Scientist: The target is a bacteriocin immunity protein from Lactobacillus crispatus: MSKLTKKDKIHIFEEWTLENKRGTYLSKKYGIRREKVNYLINLIKIHGLSVLDKSYTHYSKEYKEHAIKRVLLGNESINAVALDLGLPGNGMLSNWIRSYKENGYNVVIKKKGRRIHELKAQLVKVKQKVADDSAAVALINHALSNLEQGVNLDKVIFDLKRDLNNYALSHNFKLPQPLTELQLKLDENPNKWRDAGLTGSMSSTKKSISNLTK

The starting minibinder is: SDDKEKKAFNKLIKMVKKGIKKFKKALKKLKKKGDDDDLEEEIEEIKEDVLEDFAEELFSDDDIPDERKEDALRFFPNKLDFIEYEFMEKLSQ

Predicted complex (target, then binder):
Amino acid sequence: MSKLTKKDKIHIFEEWTLENKRGTYLSKKYGIRREKVNYLINLIKIHGLSVLDKSYTHYSKEYKEHAIKRVLLGNESINAVALDLGLPGNGMLSNWIRSYKENGYNVVIKKKGRRIHELKAQLVKVKQKVADDSAAVALINHALSNLEQGVNLDKVIFDLKRDLNNYALSHNFKLPQPLTELQLKLDENPNKWRDAGLTGSMSSTKKSISNLTK
Amino acid sequence: SDDKEKKAFNKLIKMVKKGIKKFKKALKKLKKKGDDDDLEEEIEEIKEDVLEDFAEELFSDDDIPDERKEDALRFFPNKLDFIEYEFMEKLSQ
């Protein structure tokens, strides 16, 4: 992947605004993905050219936690939060979330043992709410069994997410509300589909999709 | 009615299968390319393209209830992630 200079970034923005060049052209010319071109354009549109002068080698723990919570606990996508905060890359926040999940909440909010305990408690609660649904009970029991056996927490969550997705497929894409709530809590980027509108020019269709969920 | 819901389900499954096929085909092309410093980023671009096409088709279909559209939008991105996981596991061999 080519590394863009500040001059390149300014030129990309000028070609987009003054010469009406669009993401496909700019992506090919500068050898970067179209998504990164779109991120750069939106970054400059939101914050102005001065955003390109920032060189952040360190972000405080509290700053990172706030950004992560907007994605994991709020109703915002990674790209929306990264753009709002003026982060120089759209992957930086993703890396923070991955590191945060790999360390559990051990540095900021919760230790790994507390995450396991809370997931067990949530699964027991959800099991009670779906007690008459044997398929739902089975997938919950599978996750609980793996937690009791000491299976890696990330593996348990991955398998549970897969089981929930398979349940939805076999039930007309529908999840009972307790399972939907569980699924949303397990997701790293629960509004990822909103990022589909950031890869190019906004169309009437893409704008309508964004409005349906507000 | 059950007929209306069955028709919506059949449409959704067709859209999902089409998106999965497109994604797997693009992954095969990427594998044949054989040299990737940015494999994960390229896969993310493919996922975004596939998701964009899926969402556009989904929201252009007025016969699918909004609840089912929302369900599909929770389902489909996760399905792509699981397919990516399987693809990456295969490559690590």
């Amino acid at each position: 992947m080519s590394k863009l200079t500040k001059k390149d970034k300014i030129h990309i923005f000028e070609e987009w605004t003054l010469e009406n060049k669009r993401g496909t052209y700019l992506s090919k010319k500068y050898g970067i993905r179209r998504e990164k071109v779109n991120y750069l354009i939106n970054l400059i549109k939101i914050h102005g050219l001065s955003v390109l002068d920032k060189s952040y080698t360190h972000y405080s723990k509290e700053y990172k936690e706030h950004a992560i919570k907007r994605v994991l606990l709020g109703n915002e996508s990674i790209n929306a939060v990264a753009l709002d905060l003026g982060l120089p890359g759209n992957g930086m926040l993703s890396n923070w979330i991955r590191s945060y999940k790999e360390n559990g909440y051990n540095v900021v909010i919760k230790k790994k043992g507390r995450r396991i305990h809370e997931l067990k408690a949530q699964l027991v609660k959800v099991k009670q709410k779906v007690a008459d649904d044997s398929a739902a009970v089975a997938l919950i029991n599978h996750a609980l069994s793996n937690l009791e056996q000491g299976v890696n927490l990330d593996k348990v969550i991955f398998d549970l997410k897969r089981d929930l997705n398979n349940y939805a497929l076999s039930h007309n894409f529908k999840l009972p509300q307790p399972l939907t709530e569980l699924q949303l809590k397990l997701d790293e980027n629960p509004n990822k589909w909103r990022d589909a509108g950031l890869t190019g020019s906004m169309s009437s269709t893409k704008k309508s999709i964004s409005n349906l969920t507000k | 009615s059950d007929d209306k819901e069955k028709k919506a389900f059949n449409k959704l499954i067709k859209m999902v299968k089409k998106g999965i096929k497109k994604f797997k085909k693009a992954l095969k092309k990427l594998k044949k390319k054989g040299d990737d410093d940015d494999l994960e980023e390229e896969i993310e671009e493919i996922k975004e393209d596939v998701l964009e096409d899926f969402a556009e088709e989904l929201f252009s279909d007025d016969d699918i209830p909004d609840e089912r559209k929302e369900d599909a939008l929770r389902f489909f991105p996760n399905k792509l992630d699981f397919i990516e996981y399987e693809f990456m596991e295969k490559l690590s061999q």

Colleague: Every structure and binding outcome here comes from prediction rather than measurement.

Scientist: Where do the binder mutations Glu5→Tyr/Phe59→Met/Phe82→Asp put us: stronger, weaker or unchanged?

Colleague: Weaker, by prediction. Phe82, in the binder's third helix, lies against target Phe158, Lys161, Arg162 and Asn165. Asp82 forms a salt bridge with Arg162 but gives up the rest. Tyr5 loses the glutamate's bonds to target Asn172 and Lys174, and Met59 keeps target Leu212 but not Ile209. The new bridge apparently cannot cover these losses.

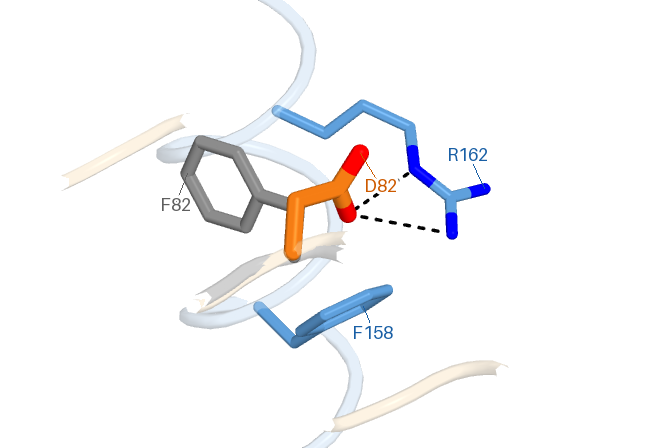
Phe82→Asp near target Phe158 and Arg162, with the old side chain gray, the new one orange and target residues blue. In every panel, a dashed line is a polar contact in that particular model; some don't hold up in repeat predictions, and the text doesn't count them.

Scientist: Is Phe59→Ile/Lys79→His/Phe82→Trp worse than the working design, still our starting sequence?

Colleague: Yes, predicted binding is far worse, with no reliable placement on the target. Tryptophan may be too bulky for Phe82's site, but the other mutations could equally be responsible.

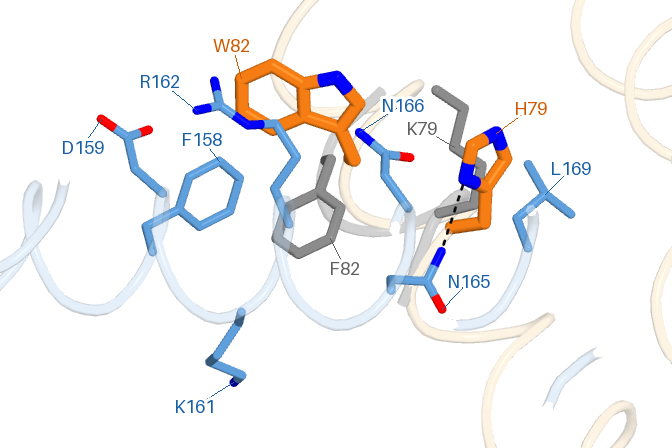
Phe82→Trp and Lys79→His near target Phe158, Arg162 and Asn165.

Scientist: Does Phe59→Gly/Arg74→Ala/Asn78→Gln make a stronger binder?

Colleague: No, it is expected to be much weaker, and its position is uncertain. Glycine and alanine remove side chains that rested on target Ile209, Leu212 and Thr180. Glycine may also loosen the binder's second helix.

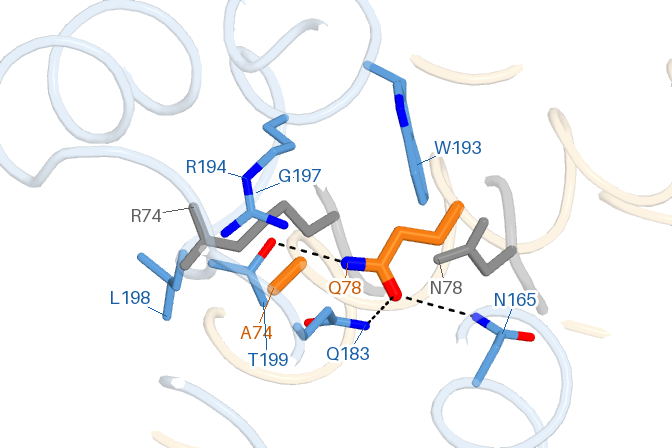
Asn78→Gln and Arg74→Ala near target Asn165, Gln183 and Trp193.

Scientist: How does Asp38→Glu/Asp66→Asn/Asn78→Tyr affect affinity?

Colleague: Computed affinity decreases. Loop position 38 still has no steady partner, Asn66 settles against target Leu212, and Tyr78 only grazes target Asn165. The binder shifts and loses salt bridges to target Lys36 and Lys192, though which mutation moves it is unclear.

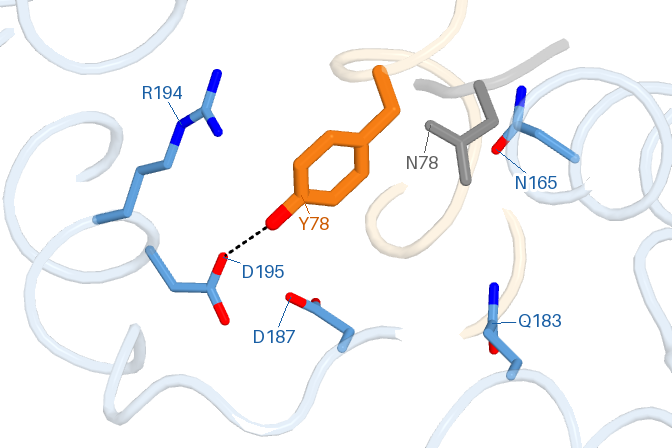
Asn78→Tyr near target Asn165, Gln183 and Asp187.

Scientist: Stronger, weaker or unchanged for Val16→Ile/Glu45→Ser/Ala55→Ser?

Colleague: Essentially unchanged in the prediction. Ile16, in the first helix, meets target Phe173 as valine did. Neither serine holds a contact, so Glu45's links to target Arg33 and Arg34 disappear, suggesting they are dispensable.

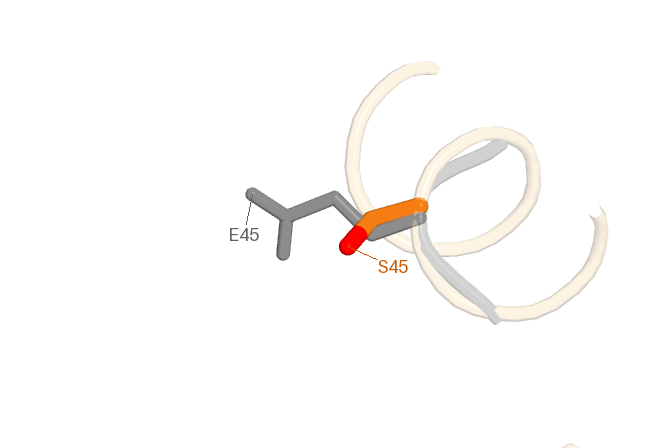
Glu45→Ser, with no target residue close enough to draw.

Scientist: Does Glu48→Tyr/Arg68→Trp/Tyr85→Phe bind worse than the working design?

Colleague: Yes, much worse as modelled, with no dependable arrangement of the complex. Arg68 lay against target Lys174 despite their like charges, and Tyr85 against target Phe158, while Glu48 hardly engaged. The added aromatic bulk may not fit, but the cause is unresolved.

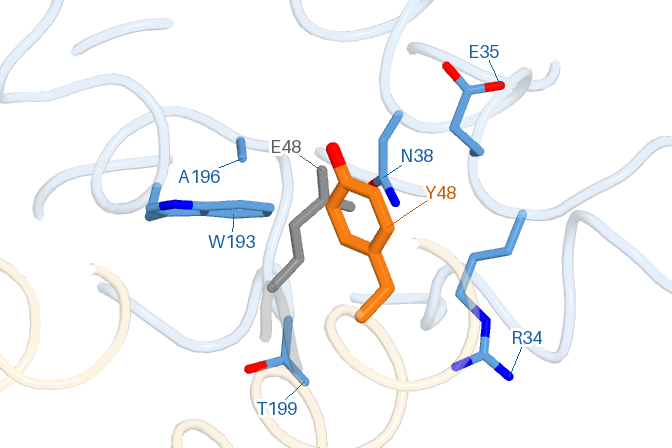
Glu48→Tyr near target Arg34, Glu35 and Trp193.

Scientist: Is Phe9→Tyr/Glu44→Gly/Leu51→Ile stronger?

Colleague: No, it is predicted to bind about as well. Tyr9 keeps the ring against target Asn172 and Phe173 and adds a hydrogen bond to the target backbone at Leu169. Ile51 still meets target Trp193, while Gly44 forfeits the salt bridge to target Lys192. Gains and losses may cancel.

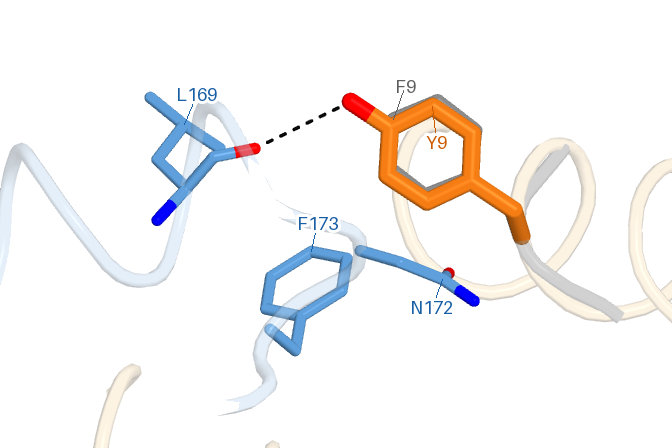
Phe9→Tyr near target Leu169, Asn172 and Phe173.

Scientist: What does Glu48→Asp/Glu56→Phe/Phe82→Tyr do to affinity?

Colleague: Predicted affinity falls sharply, and no trustworthy binding position emerges. Glu56 had rested on target Thr205. Phe82's site may not accommodate even an extra hydroxyl, although this variant does not isolate that mutation.

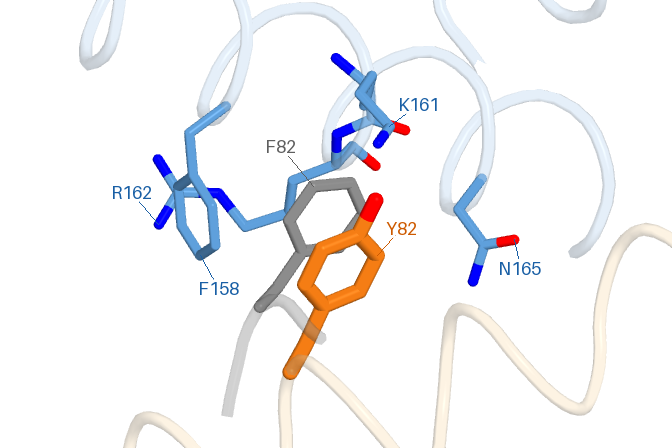
Phe82→Tyr near target Phe158, Lys161, Arg162 and Asn165.

Scientist: How would you class Leu12→Phe/Glu41→Gln/Glu52→Asp: stronger, weaker or unchanged?

Colleague: No real change is expected. Phe12 takes over leucine's contact with target Phe173, and Asp52 has no steady partner. Gln41 lets go of target Arg33 and Lys36, again suggesting that this charged edge contributes little.

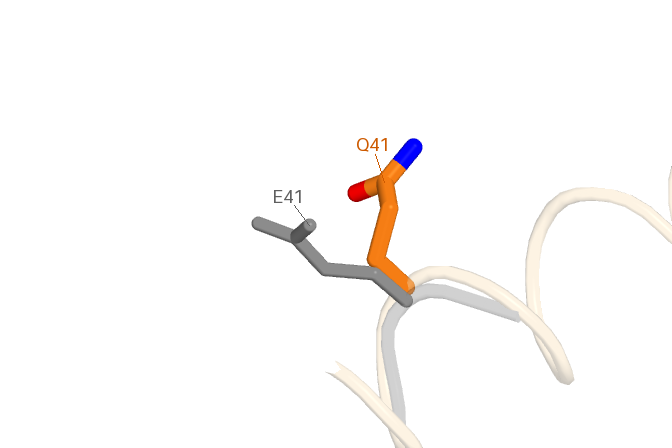
Glu41→Gln, with no target residue near enough to show.

Scientist: Is Phe9→Gln/Glu45→Lys/Glu48→Ala worse than the working design?

Colleague: Yes, the prediction is worse. Gln9 stays against target Asn172 and Phe173, even hydrogen bonding to Asn172, but binder Glu5 loses its bonds to that loop. Lys45 brings positive charge beside target Arg33, and Ala48 makes only glancing contact. The missing ring or charge repulsion could explain it.

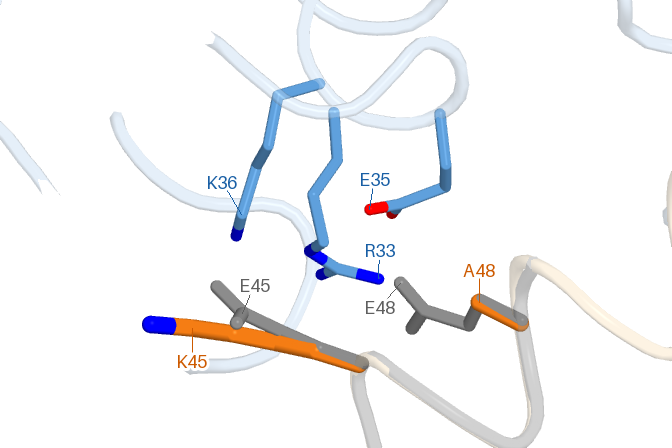
Glu45→Lys and Glu48→Ala near target Arg33, Glu35 and Lys36.

Scientist: Is Ala8→Ile/Ile13→Leu/Asp71→Asn a stronger binder?

Colleague: Yes, it is predicted to be stronger and becomes the working design. Asn71 keeps aspartate's contact with target Phe173 and adds a hydrogen bond to its backbone. A neutral amide can donate such a bond, and may suit the aromatic neighbor better. Ile8 makes no steady contact, and Leu13 touches Phe173 more lightly than before. The binder also shifts, so Asn71 cannot take sole credit.

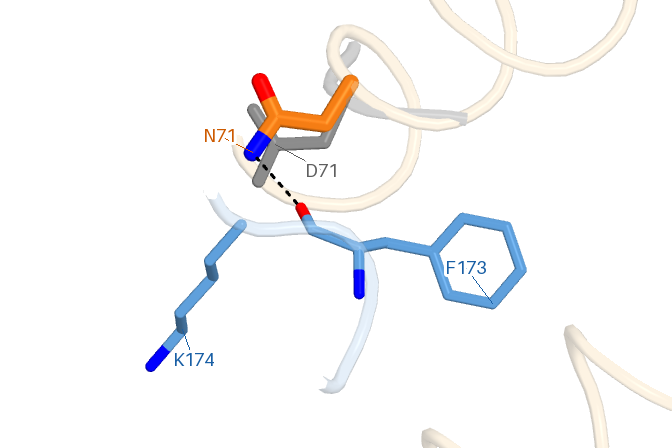
Asp71→Asn near target Phe173 and Lys174.

Scientist: On that design, what is the effect of Leu51→Ile/Glu70→Gln/Phe75→Asn?

Colleague: Modelled affinity drops steeply, and the binder cannot be placed with confidence. Positions 51 and 70 had no steady partners, whereas Phe75 nestled among target Asn165, Ala168, Leu169, Phe173 and Leu175. A small polar residue in that largely hydrophobic site is the likeliest problem.

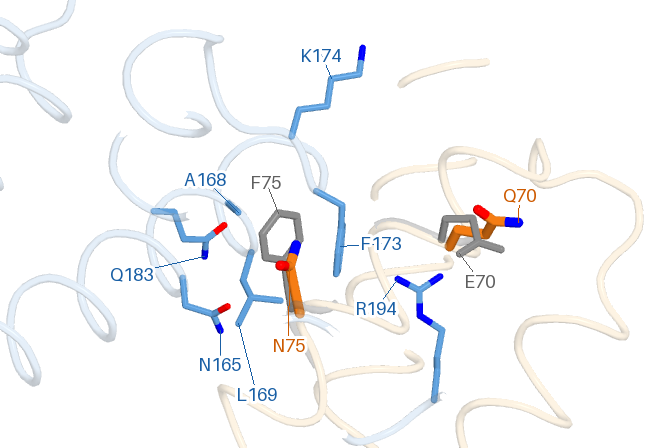
Phe75→Asn and Glu70→Gln, with target Asn165, Leu169 and Phe173.

Scientist: Does Glu40→Tyr/Lys47→Trp/Asp49→Lys come out stronger, weaker or unchanged?

Colleague: Far weaker in the prediction. None of these second-helix positions had a steady contact, and only Tyr40 gains one, with target Leu198. The binder shifts, losing contacts with target Asn172 and Arg34, but these hardly explain so large a drop.

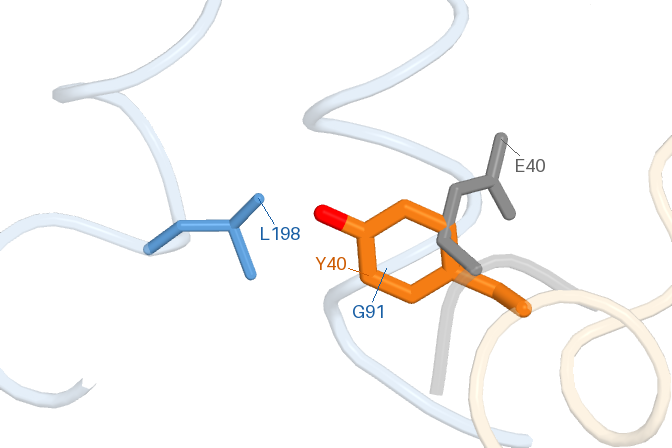
Glu40→Tyr near target Gly91 and Leu198.

Scientist: Is Leu12→Thr/Ala72→Val/Pro77→Ala worse than the working design?

Colleague: No, it is computed to bind better, so these mutations carry forward too. Val72 presses against target Phe173, which alanine only brushed, and Thr12 preserves leucine's contact with that ring. Ala77 just reaches target Ile209, and removing proline may steady the third helix. Closer packing and a more regular helix are both plausible contributors.

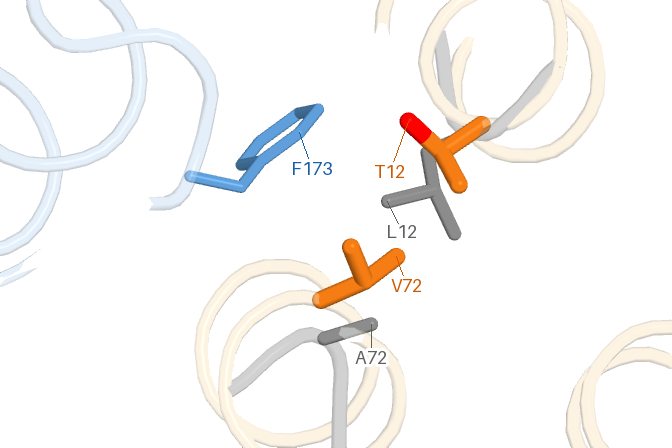
Leu12→Thr and Ala72→Val beside target Phe173.

Scientist: Does Glu70→Lys/Arg74→Lys/Phe75→Val strengthen binding?

Colleague: No, predicted binding is far weaker. Lys70 leaves target Thr213, and Lys74 trades packing against target Gln183 and Leu184 for a hydrogen bond to Gln183. Val75 retains target Leu169, Phe173 and the backbone bond to Asn165, but no longer packs against Asn165. It may underfill the site, though both Phe75 replacements come with a mutation at 70.

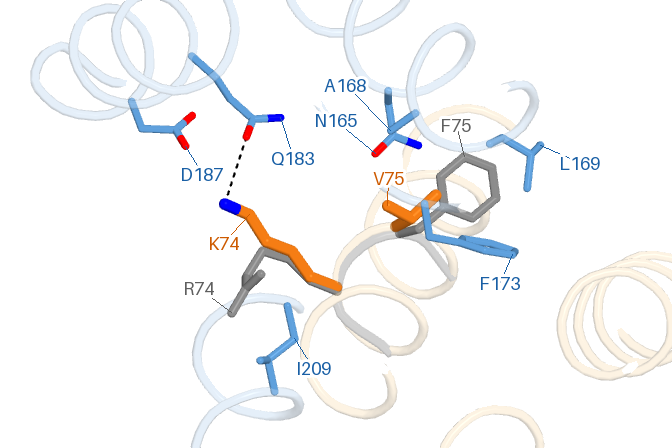
Phe75→Val and Arg74→Lys near target Asn165, Leu169, Phe173 and Gln183.

Scientist: Which design is best overall?

Colleague: The one combining Ala8→Ile/Ile13→Leu/Asp71→Asn with Leu12→Thr/Ala72→Val/Pro77→Ala. It has a confidently modelled interface and is predicted to bind far better than the start: SDDKEKKIFNKTLKMVKKGIKKFKKALKKLKKKGDDDDLEEEIEEIKEDVLEDFAEELFSDDDIPDERKENVLRFFANKLDFIEYEFMEKLSQ

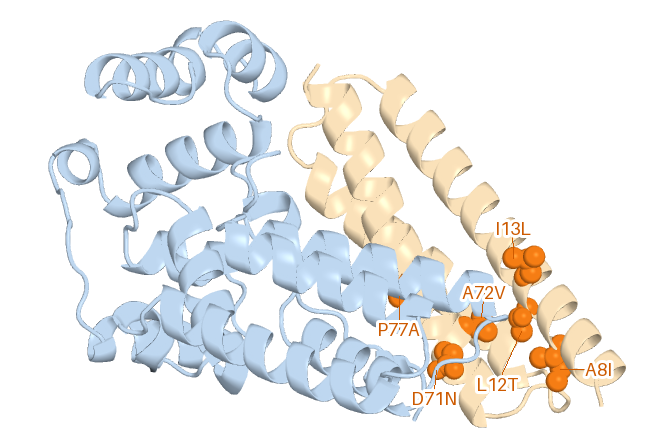
The final complex, with the target pale blue, the binder pale orange and side chains that differ from the start as orange spheres.

Scientist: What does this target want from a binder?

Colleague: The predictions favor close, mostly nonpolar packing around the target's Phe173 loop. That means an aromatic ring at binder position 9, Leu13, Val72 and Phe75, with Asn71 bonding to the loop's backbone. Positions 12 and 16 tolerate some variety.

The third helix carries most of the remaining interface. Phe82 and Tyr85 cover target Phe158, Leu73 meets target Ile209 and Leu212, and Arg74 lies along target Gln183 and Leu184. Glu84, Tyr85 and Met88 contact target Trp193, with Glu84 also pairing with target Arg194.

The predictions argue against replacing Phe59, Phe75 or Phe82, or adding bulky aromatics along the second helix, although every such mutation comes with others. They favor keeping the packed core over gaining salt bridges around target Arg33 and Lys36.